# Mutating a helical minibinder against the Brucella ferric uptake regulator

The starting design was a 64-residue minibinder that laid two helices against the ferric uptake regulation protein of Brucella abortus biovar 1. All structures and binding effects described here were predicted by computation, not measured.

Target sequence: MNKPYTKPDYEQELRRAGVRITRPRRIILNILNETEDHPDALEIFRRAVEEDDSISLSTVYRTMKLLEERGAIHRHAFAGGPSRFEQASGAHHDHIIDMDSGDVVEFHSDKIEKLQEEIARSLGFEIVHHRLELYCKKLKS

Starting binder sequence: PTEEEKRRIYRGFLRFAAVYFADLDRKFERGRERGRIEEAFAEVDADLDELEALERRVMAILAQ

The predicted pose of the binder on its target:
């Protein structure tokens, strides 16, 4: 049975790399899991401090860099601004939303990503970020 | 300090931090190019400790 959306295994990946998962780091990971945009490190910090005001910018920055080096998040260069980040599994994957249950199923296609880029470029645009969601009903048994 | 002054101090700190992060990103990029990512983390650790110390001082001012 497929679960809808679950938290990425950032914690497990980091633990295997010898990284201790502290409560501040867990808060940061949860923000990344819940985001619908591509925040930079300062925006992640701003959201994290709302939950725990002991969280420092250095903790946020280091956590983001560790995740990036492990391939758990992807960095995007945006025109006119600092780099933005998205989850490698969550932000890179498109979503099917089951209209009956509210469950979320992740999927990914490199061909869809490339086609989106080609269309935008042919129209004179550079993609800054995108979201694709398919609102669906399950097929009958 | 007034609430307005606190907001100004915080915004100034965040602007400084953005520039600081850009410098750290360049250090990591150099480390990637040379295959020395662990050395890049070590070099940046001292910089991050410095930023954390500054942040602590700013937060103490904001808590008054």
């Amino acid at each position: 049975m497929n679960k809808p959306y679950t938290k990425p295994d950032y914690e497990q990946e980091l633990r295997r790399a010898g990284v201790r998962i502290t409560r501040p780091r867990r808060i940061i990971l949860n923000i990344l899991n819940e985001t619908e945009d591509h925040p930079d490190a300062l925006e992640i910090f701003r959201r994290a401090v709302e939950e725990d005001d002991s969280i420092s910018l250095s903790t946020v920055y280091r956590t983001m860099k560790l995740l990036e080096e492990r391939g758990a998040i992807h960095r995007h260069a945006f025109a006119g601004g600092p780099s933005r980040f998205e989850q490698a599994s969550g932000a890179h994957h498109d979503h099917i939303i089951d209209m009956d249950s509210g469950d979320v199923v992740e999927f990914h296609s490199d061909k869809i990503e490339k086609l989106q880029e080609e269309i935008a470029r042919s129209l004179g645009f550079e993609i800054v970020h995108h979201r694709l969601e398919l609102y669906c009903k399950k097929l009958k048994s | 300090p007034t609430e307005e002054e606190k907001r100004r101090i915080y915004r100034g700190f965040l602007r400084f931090a953005a520039v600081y992060f850009a410098d750290l990103d360049r250090k990591f990029e150099r480390g990637r190019e040379r295959g020395r990512i662990e050395e890049a983390f070590a070099e940046v650790d001292a910089d991050l400790d410095e930023l954390e110390a500054l942040e602590r001082r700013v937060m103490a001012i904001l808590a008054q």

Along binder helix 1, F13 rested on target L57 and L14 on target F45, while F21 nestled among target A41, L42, L57 and Y61. Binder L24 leaned on that same tyrosine, D25 hydrogen-bonded to it, and R32 sat near the like charge of target R75.

On helix 2, binder F41 lay over target K65 and E69, D45 formed a salt bridge with target R62, and L48 touched target Y61 and R62. Binder E55 met target S56 and hydrogen-bonded to the backbone of target L57.

Each mutant was made from, and compared with, the best binder so far, called the incumbent.

## V44W

Placing tryptophan in helix 2 with V44W gave a predicted loss. The valine had only grazed target Y61, and the mutant could not be placed reliably on the target. The large indole may have lacked room, though no dependable structure showed a clash.

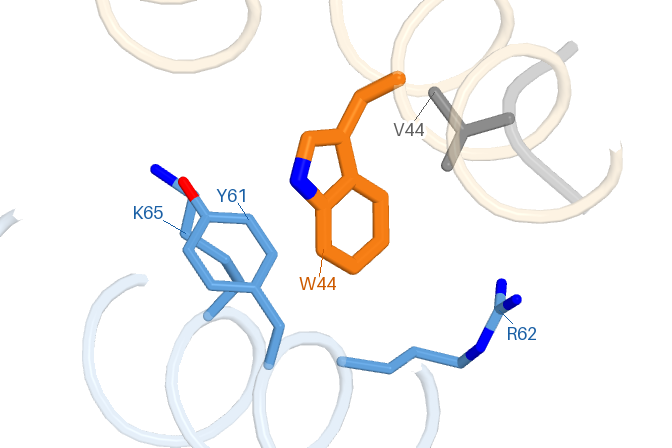
V44W near target Y61, R62 and K65, with the old side chain in gray, the new one in orange and target residues in blue. These views use one predicted model apiece and draw its polar contacts as dashes; the discussion ignores those that don't recur across predictions.

## L24W/E52Y/E55Q

The triple mutant L24W/E52Y/E55Q suffered a large predicted loss. In the incumbent, L24 on helix 1 had leaned on target Y61, while on helix 2 E52 brushed target S58 and E55 engaged target S56 and L57. No trustworthy binding arrangement emerged for the mutant. Crowding by the new aromatic rings was plausible, but no single mutation could be blamed.

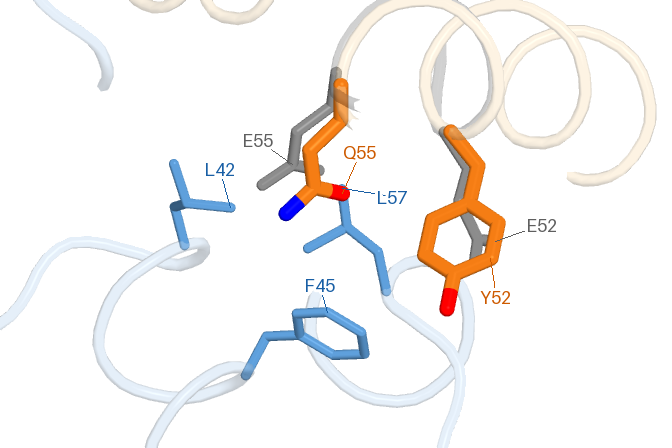
E55Q and E52Y with target L42, F45 and L57, the old binder overlaid on the new pose.

## R32Q

R32Q, on helix 1, left predicted binding about the same. Glutamine removed the positive charge near target R75 but found no lasting partner. Binder F28 picked up target E69 while binder L14 let go of target F45, among other shifts, so any relief of repulsion seemed small or offset. The starting design stayed.

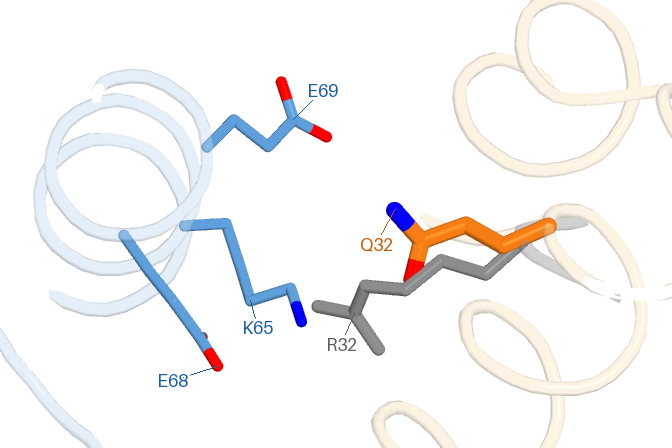
R32Q beside target K65, E68 and E69.

## F41M

Neither a gain nor a loss was predicted for F41M on helix 2. The ring had covered target K65 and E69, whereas methionine made no persistent contact. Binder F28 now reached target E69 and may have compensated, or the original ring may have contributed little.

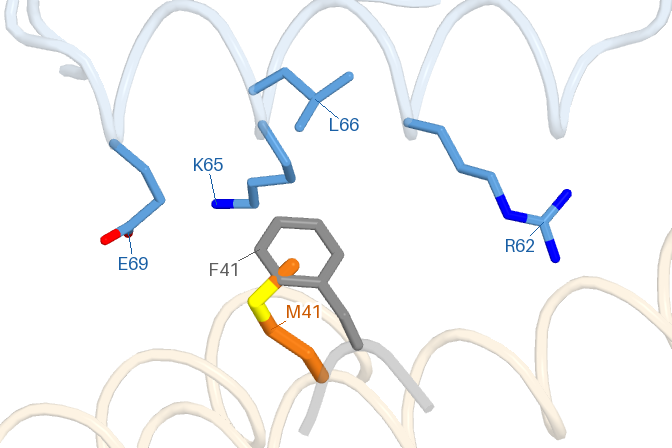
F41M with target R62, K65, L66 and E69.

## F28L

F28L produced a large predicted gain and became the incumbent. Phenylalanine at this helix 1 position had made no stable contact, but leucine settled against target R75, and binder E29 gained a hydrogen bond to target S83. Arginine has a hydrocarbon stem that can support nonpolar packing, and the smaller leucine probably fitted beside this one more easily than a rigid ring.

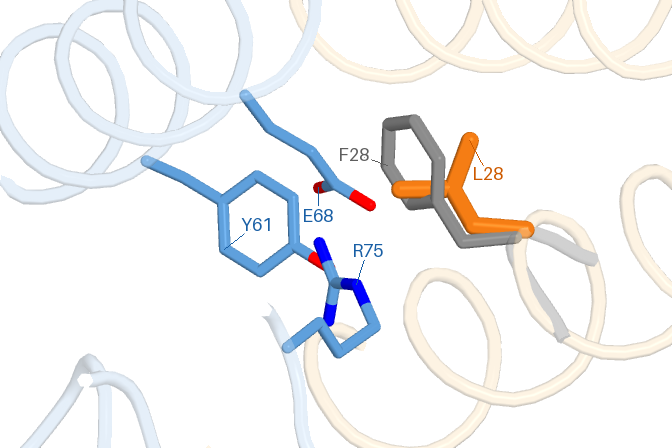
F28L near target Y61, E68 and R75, with the old binder superposed on the new pose.

## A18K

A predicted loss followed A18K on helix 1. Alanine had scarcely reached target L42, and lysine lay against it. Binder E29 traded its hydrogen bond to target S83 for a salt bridge with target R131, binder E52 and E55 engaged target S58, and binder A17 left target L57. Putting a charge against a hydrophobic side chain may have cost more than the new contacts returned.

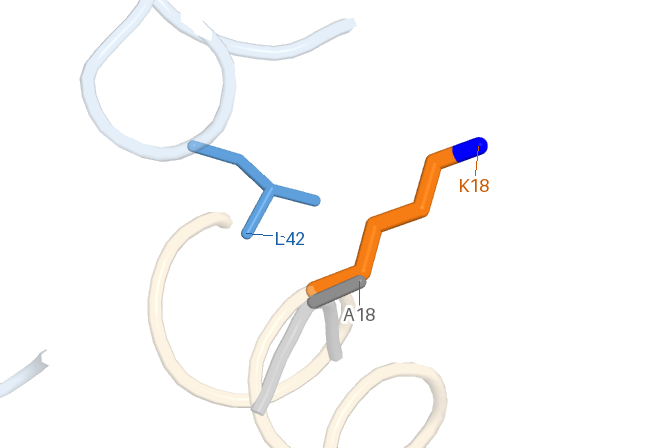
A18K next to target L42.

## L14W/D25Q/D49P

Together, L14W/D25Q/D49P caused a large predicted loss. On helix 1, L14 had only skimmed target F45 and L57, but D25 had hydrogen-bonded to target Y61 and the S83 backbone and paired with target R75. On helix 2, D49 had formed a salt bridge with target R62.

The mutant's position on the target was uncertain. Glutamine lacks aspartate's charge, proline tends to break helices and tryptophan adds bulk, so any of the three could have contributed.

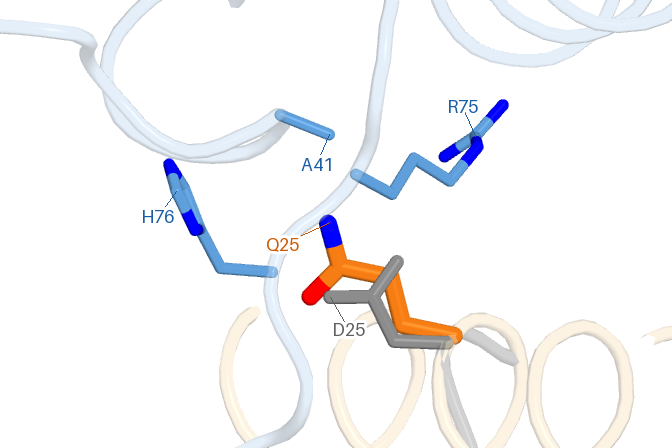
D25Q with target A41, R75 and H76, the old binder laid over the new pose.

## L28I/L51F/A63K

L28I/L51F/A63K brought a slight predicted gain, and all three mutations were carried forward. Isoleucine kept helix 1 against target R75. On helix 2, L51 had touched target S58, and phenylalanine extended that contact to target L57, while position 63 had no regular partner before or after. Binder E52 and E55 also gained contacts with target S58, although binder A17 lost target L57. The ring's wider reach was a plausible cause, but it was never tested alone.

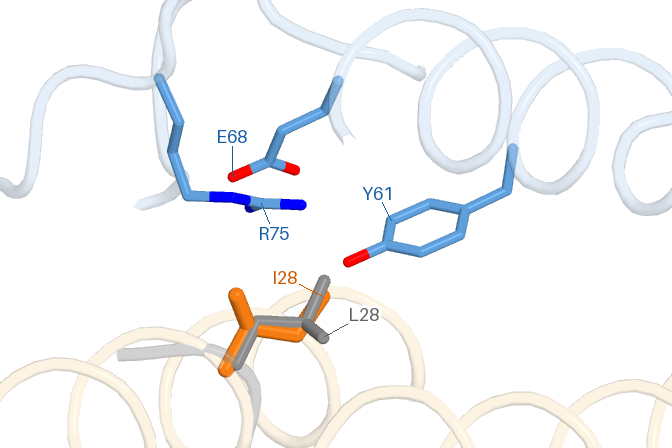
L28I alongside target Y61, E68 and R75.

## A22M

With A22M came a slight predicted gain and a new incumbent. Alanine on helix 1 had made no sustained contact, whereas methionine reached G81 and P82 in a target loop. Glycine leaves the backbone accessible and proline offers a nonpolar ring, a surface likely to suit a flexible, uncharged side chain. Binder D45 also ceased to sit near the like charge of target E69.

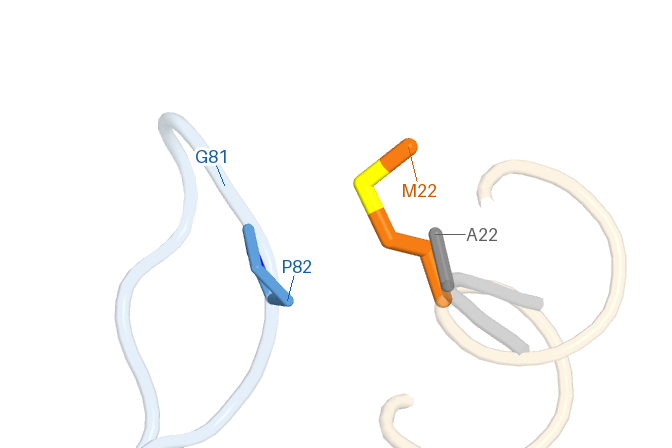
A22M beside target G81 and P82.

## M22Y

M22Y made no appreciable difference to the prediction, so methionine stayed. Tyrosine kept the contact with target G81 but not P82, and binder D45 again approached target E69. A broad ring apparently served this loop about as well as a flexible chain.

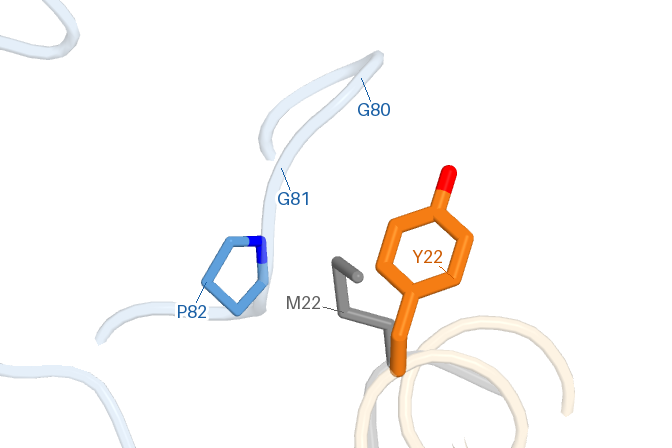
M22Y with target G80, G81 and P82.

## E55S

Predicted binding held level with E55S on helix 2. Glutamate had touched target S56 and L57 and hydrogen-bonded to the L57 and S58 backbone and the S58 side chain. Serine kept none of this, although binder L14 gained target F45 and binder I28 gained target Y61. Exposed hydrogen bonds compete with water, which may explain why such a well-connected residue proved replaceable.

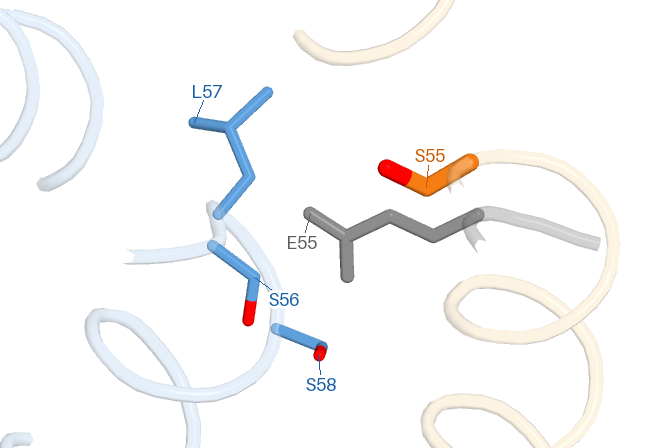
E55S near target S56, L57 and S58.

## L14H

The helix 1 mutation L14H was predicted to be roughly neutral. Leucine had only brushed target L42, F45 and L57, and histidine sat more firmly against the last two. Binder F21 meanwhile lost target A41, and binder R32 moved against the positively charged target R75, possibly cancelling any benefit.

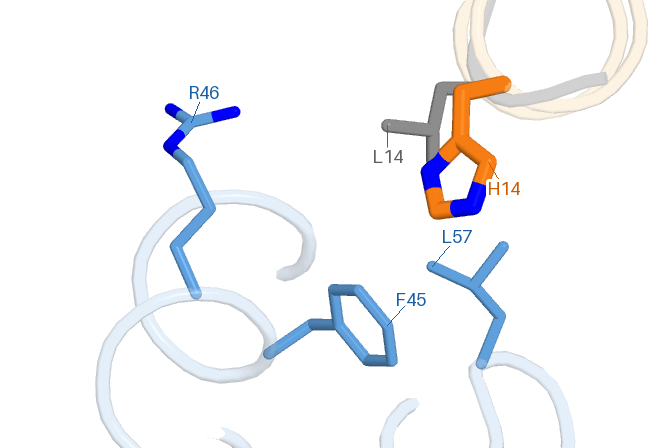
L14H with target F45, R46 and L57.

## L14R

L14R likewise yielded no clear predicted gain or loss. Arginine lay against target F45 more closely than leucine had, but brought its charge near target R46. Taken with the histidine mutant, this suggested a tolerant position where closer contact earned little. Leucine remained.

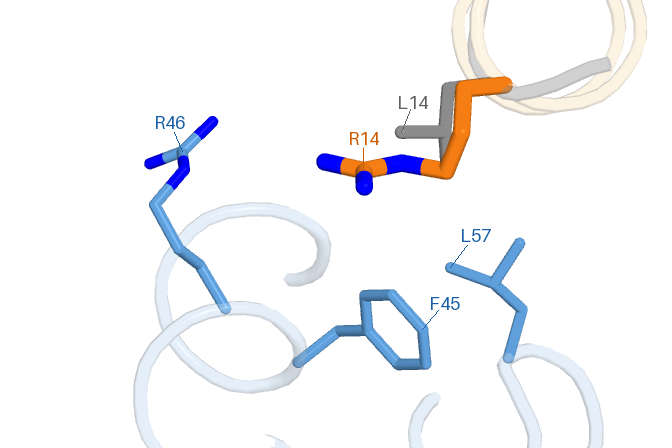
L14R beside target F45, R46 and L57.

## E52Q

The prediction hardly moved for E52Q on helix 2. Glutamine preserved the contact with target S58 and gave up the salt bridge to target R62. Binder D45 and D49 also paired with that arginine, so the charge at position 52 was probably redundant.

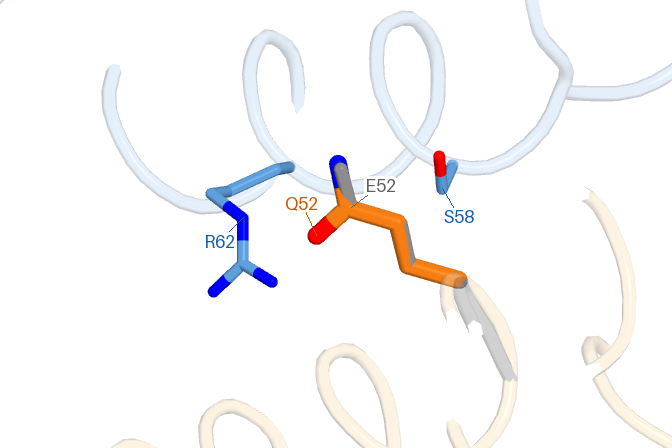
E52Q with target S58 and R62.

## F41R

F41R came out about even with the incumbent in predicted binding. Phenylalanine had spanned target K65, E68 and E69. Arginine lay along K65 and E69, adding a backbone hydrogen bond with the former and a salt bridge with the latter, while binder R32 drew near the like charge of target R75. As with methionine earlier, this helix 2 site seemed to have little preference.

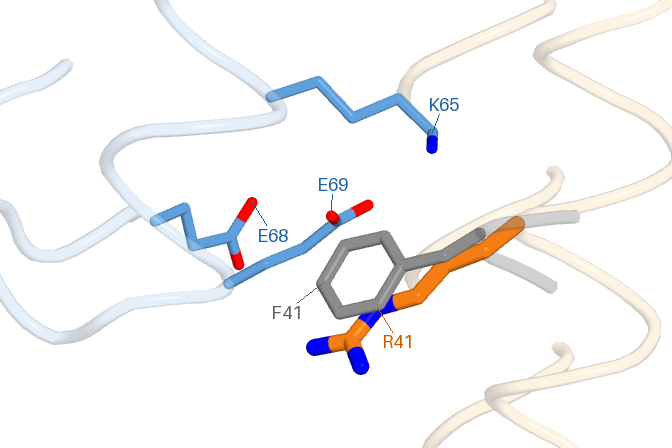
F41R near target K65, E68 and E69.

## M59L

Swapping methionine for leucine in M59L left the prediction essentially unchanged. Neither side chain, late in helix 2, held a contact with the target, which fitted the small effect of this conservative exchange.

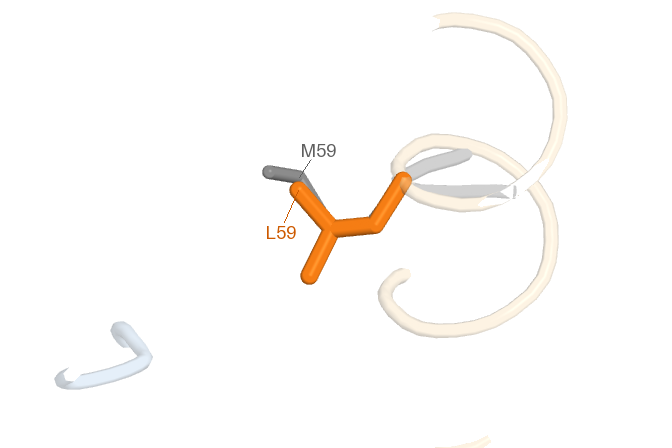
M59L, with no target residue close enough to be drawn.

## M22D

M22D resulted in a predicted loss. Where methionine had covered target G81 and P82, aspartate hardly reached G81, and binder E29 now sat near the like charge of target E68. A short, charged side chain probably could not supply the loop packing that methionine and tyrosine had offered.

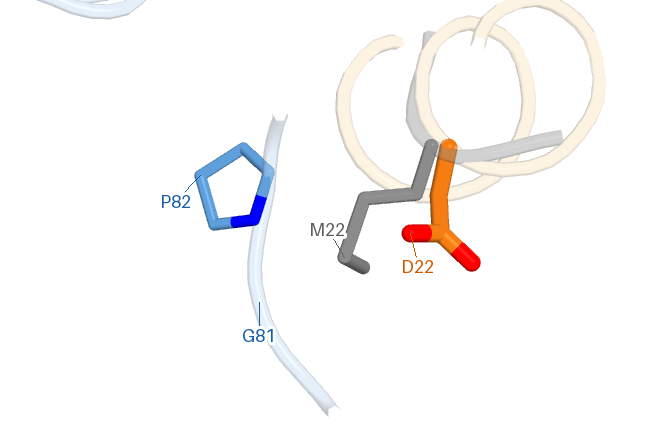
M22D next to target G81 and P82.

## D25Y

A large predicted loss accompanied D25Y on helix 1. Tyrosine pressed against target Y61, R75 and F78, but forfeited aspartate's hydrogen bonds to Y61 and the S83 backbone and its salt bridge with R75. The binder shifted: its F13, F21 and M22 lost target L57, A41 and G81 respectively, while its L14 and R15 found new contacts. The site appeared to need a compact, charged hydrogen-bond acceptor, for which aromatic bulk was a poor substitute.

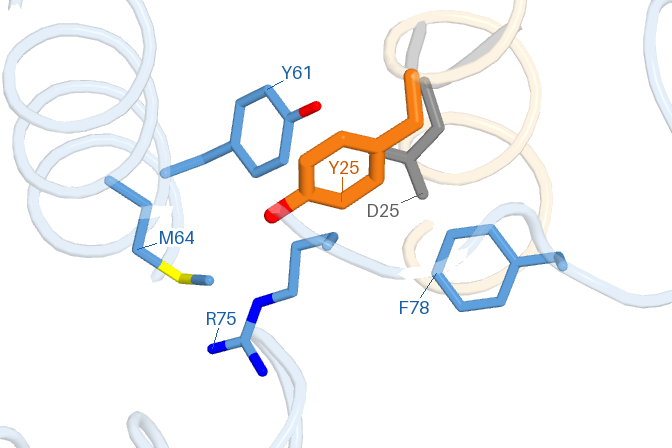
D25Y with target Y61, M64, R75 and F78, the old binder superposed on the new pose.

## The final design: A22M/F28I/L51F/A63K

The best design overall was the incumbent established by A22M, with position 28 having passed through leucine to isoleucine. It showed a large predicted gain over the start, and its interface was modelled with confidence.

Final binder sequence: PTEEEKRRIYRGFLRFAAVYFMDLDRKIERGRERGRIEEAFAEVDADLDEFEALERRVMAILKQ

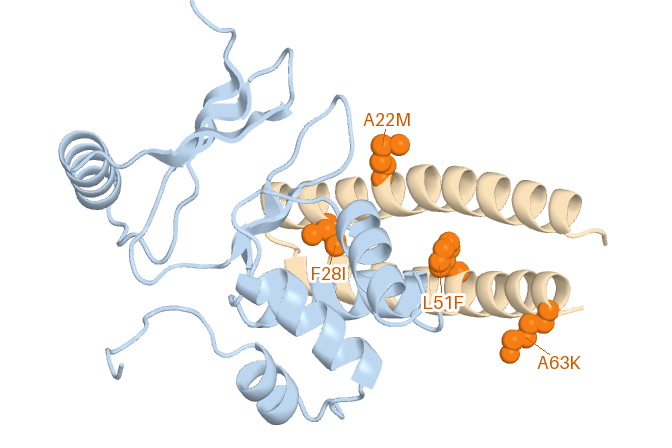
The whole final complex, with the target in pale blue, the binder in pale orange and side chains that differ from the start as orange spheres.

## What this target wants from a binder

The predictions favored, most clearly, a close fit around target R75. That meant aspartate at binder position 25, linking target Y61, R75 and S83, and a branched aliphatic residue, leucine or isoleucine, at position 28. A sizeable uncharged residue at binder position 22, methionine or tyrosine, suited the loop at target G81 and offered a smaller benefit.

Binder F13, F21, L24, L48 and F51 formed the modelled hydrophobic face over target L57 and Y61, and binder D45 and D49 supplied negative charge beside target R62. None was mutated alone, so their individual worth remained an inference. Binder positions 14, 32, 41, 52, 55 and 59 tolerated the single mutations tried without improving.

The predictions disfavored aromatic bulk at binder positions 25, 28 and 44, lysine at 18 and aspartate at 22. Proline within helix 2 was suspect on general grounds, though never tested separately. Extra contacts alone did not reliably improve predicted binding, which seemed to depend more on side chains whose size and charge suited their patch of the target.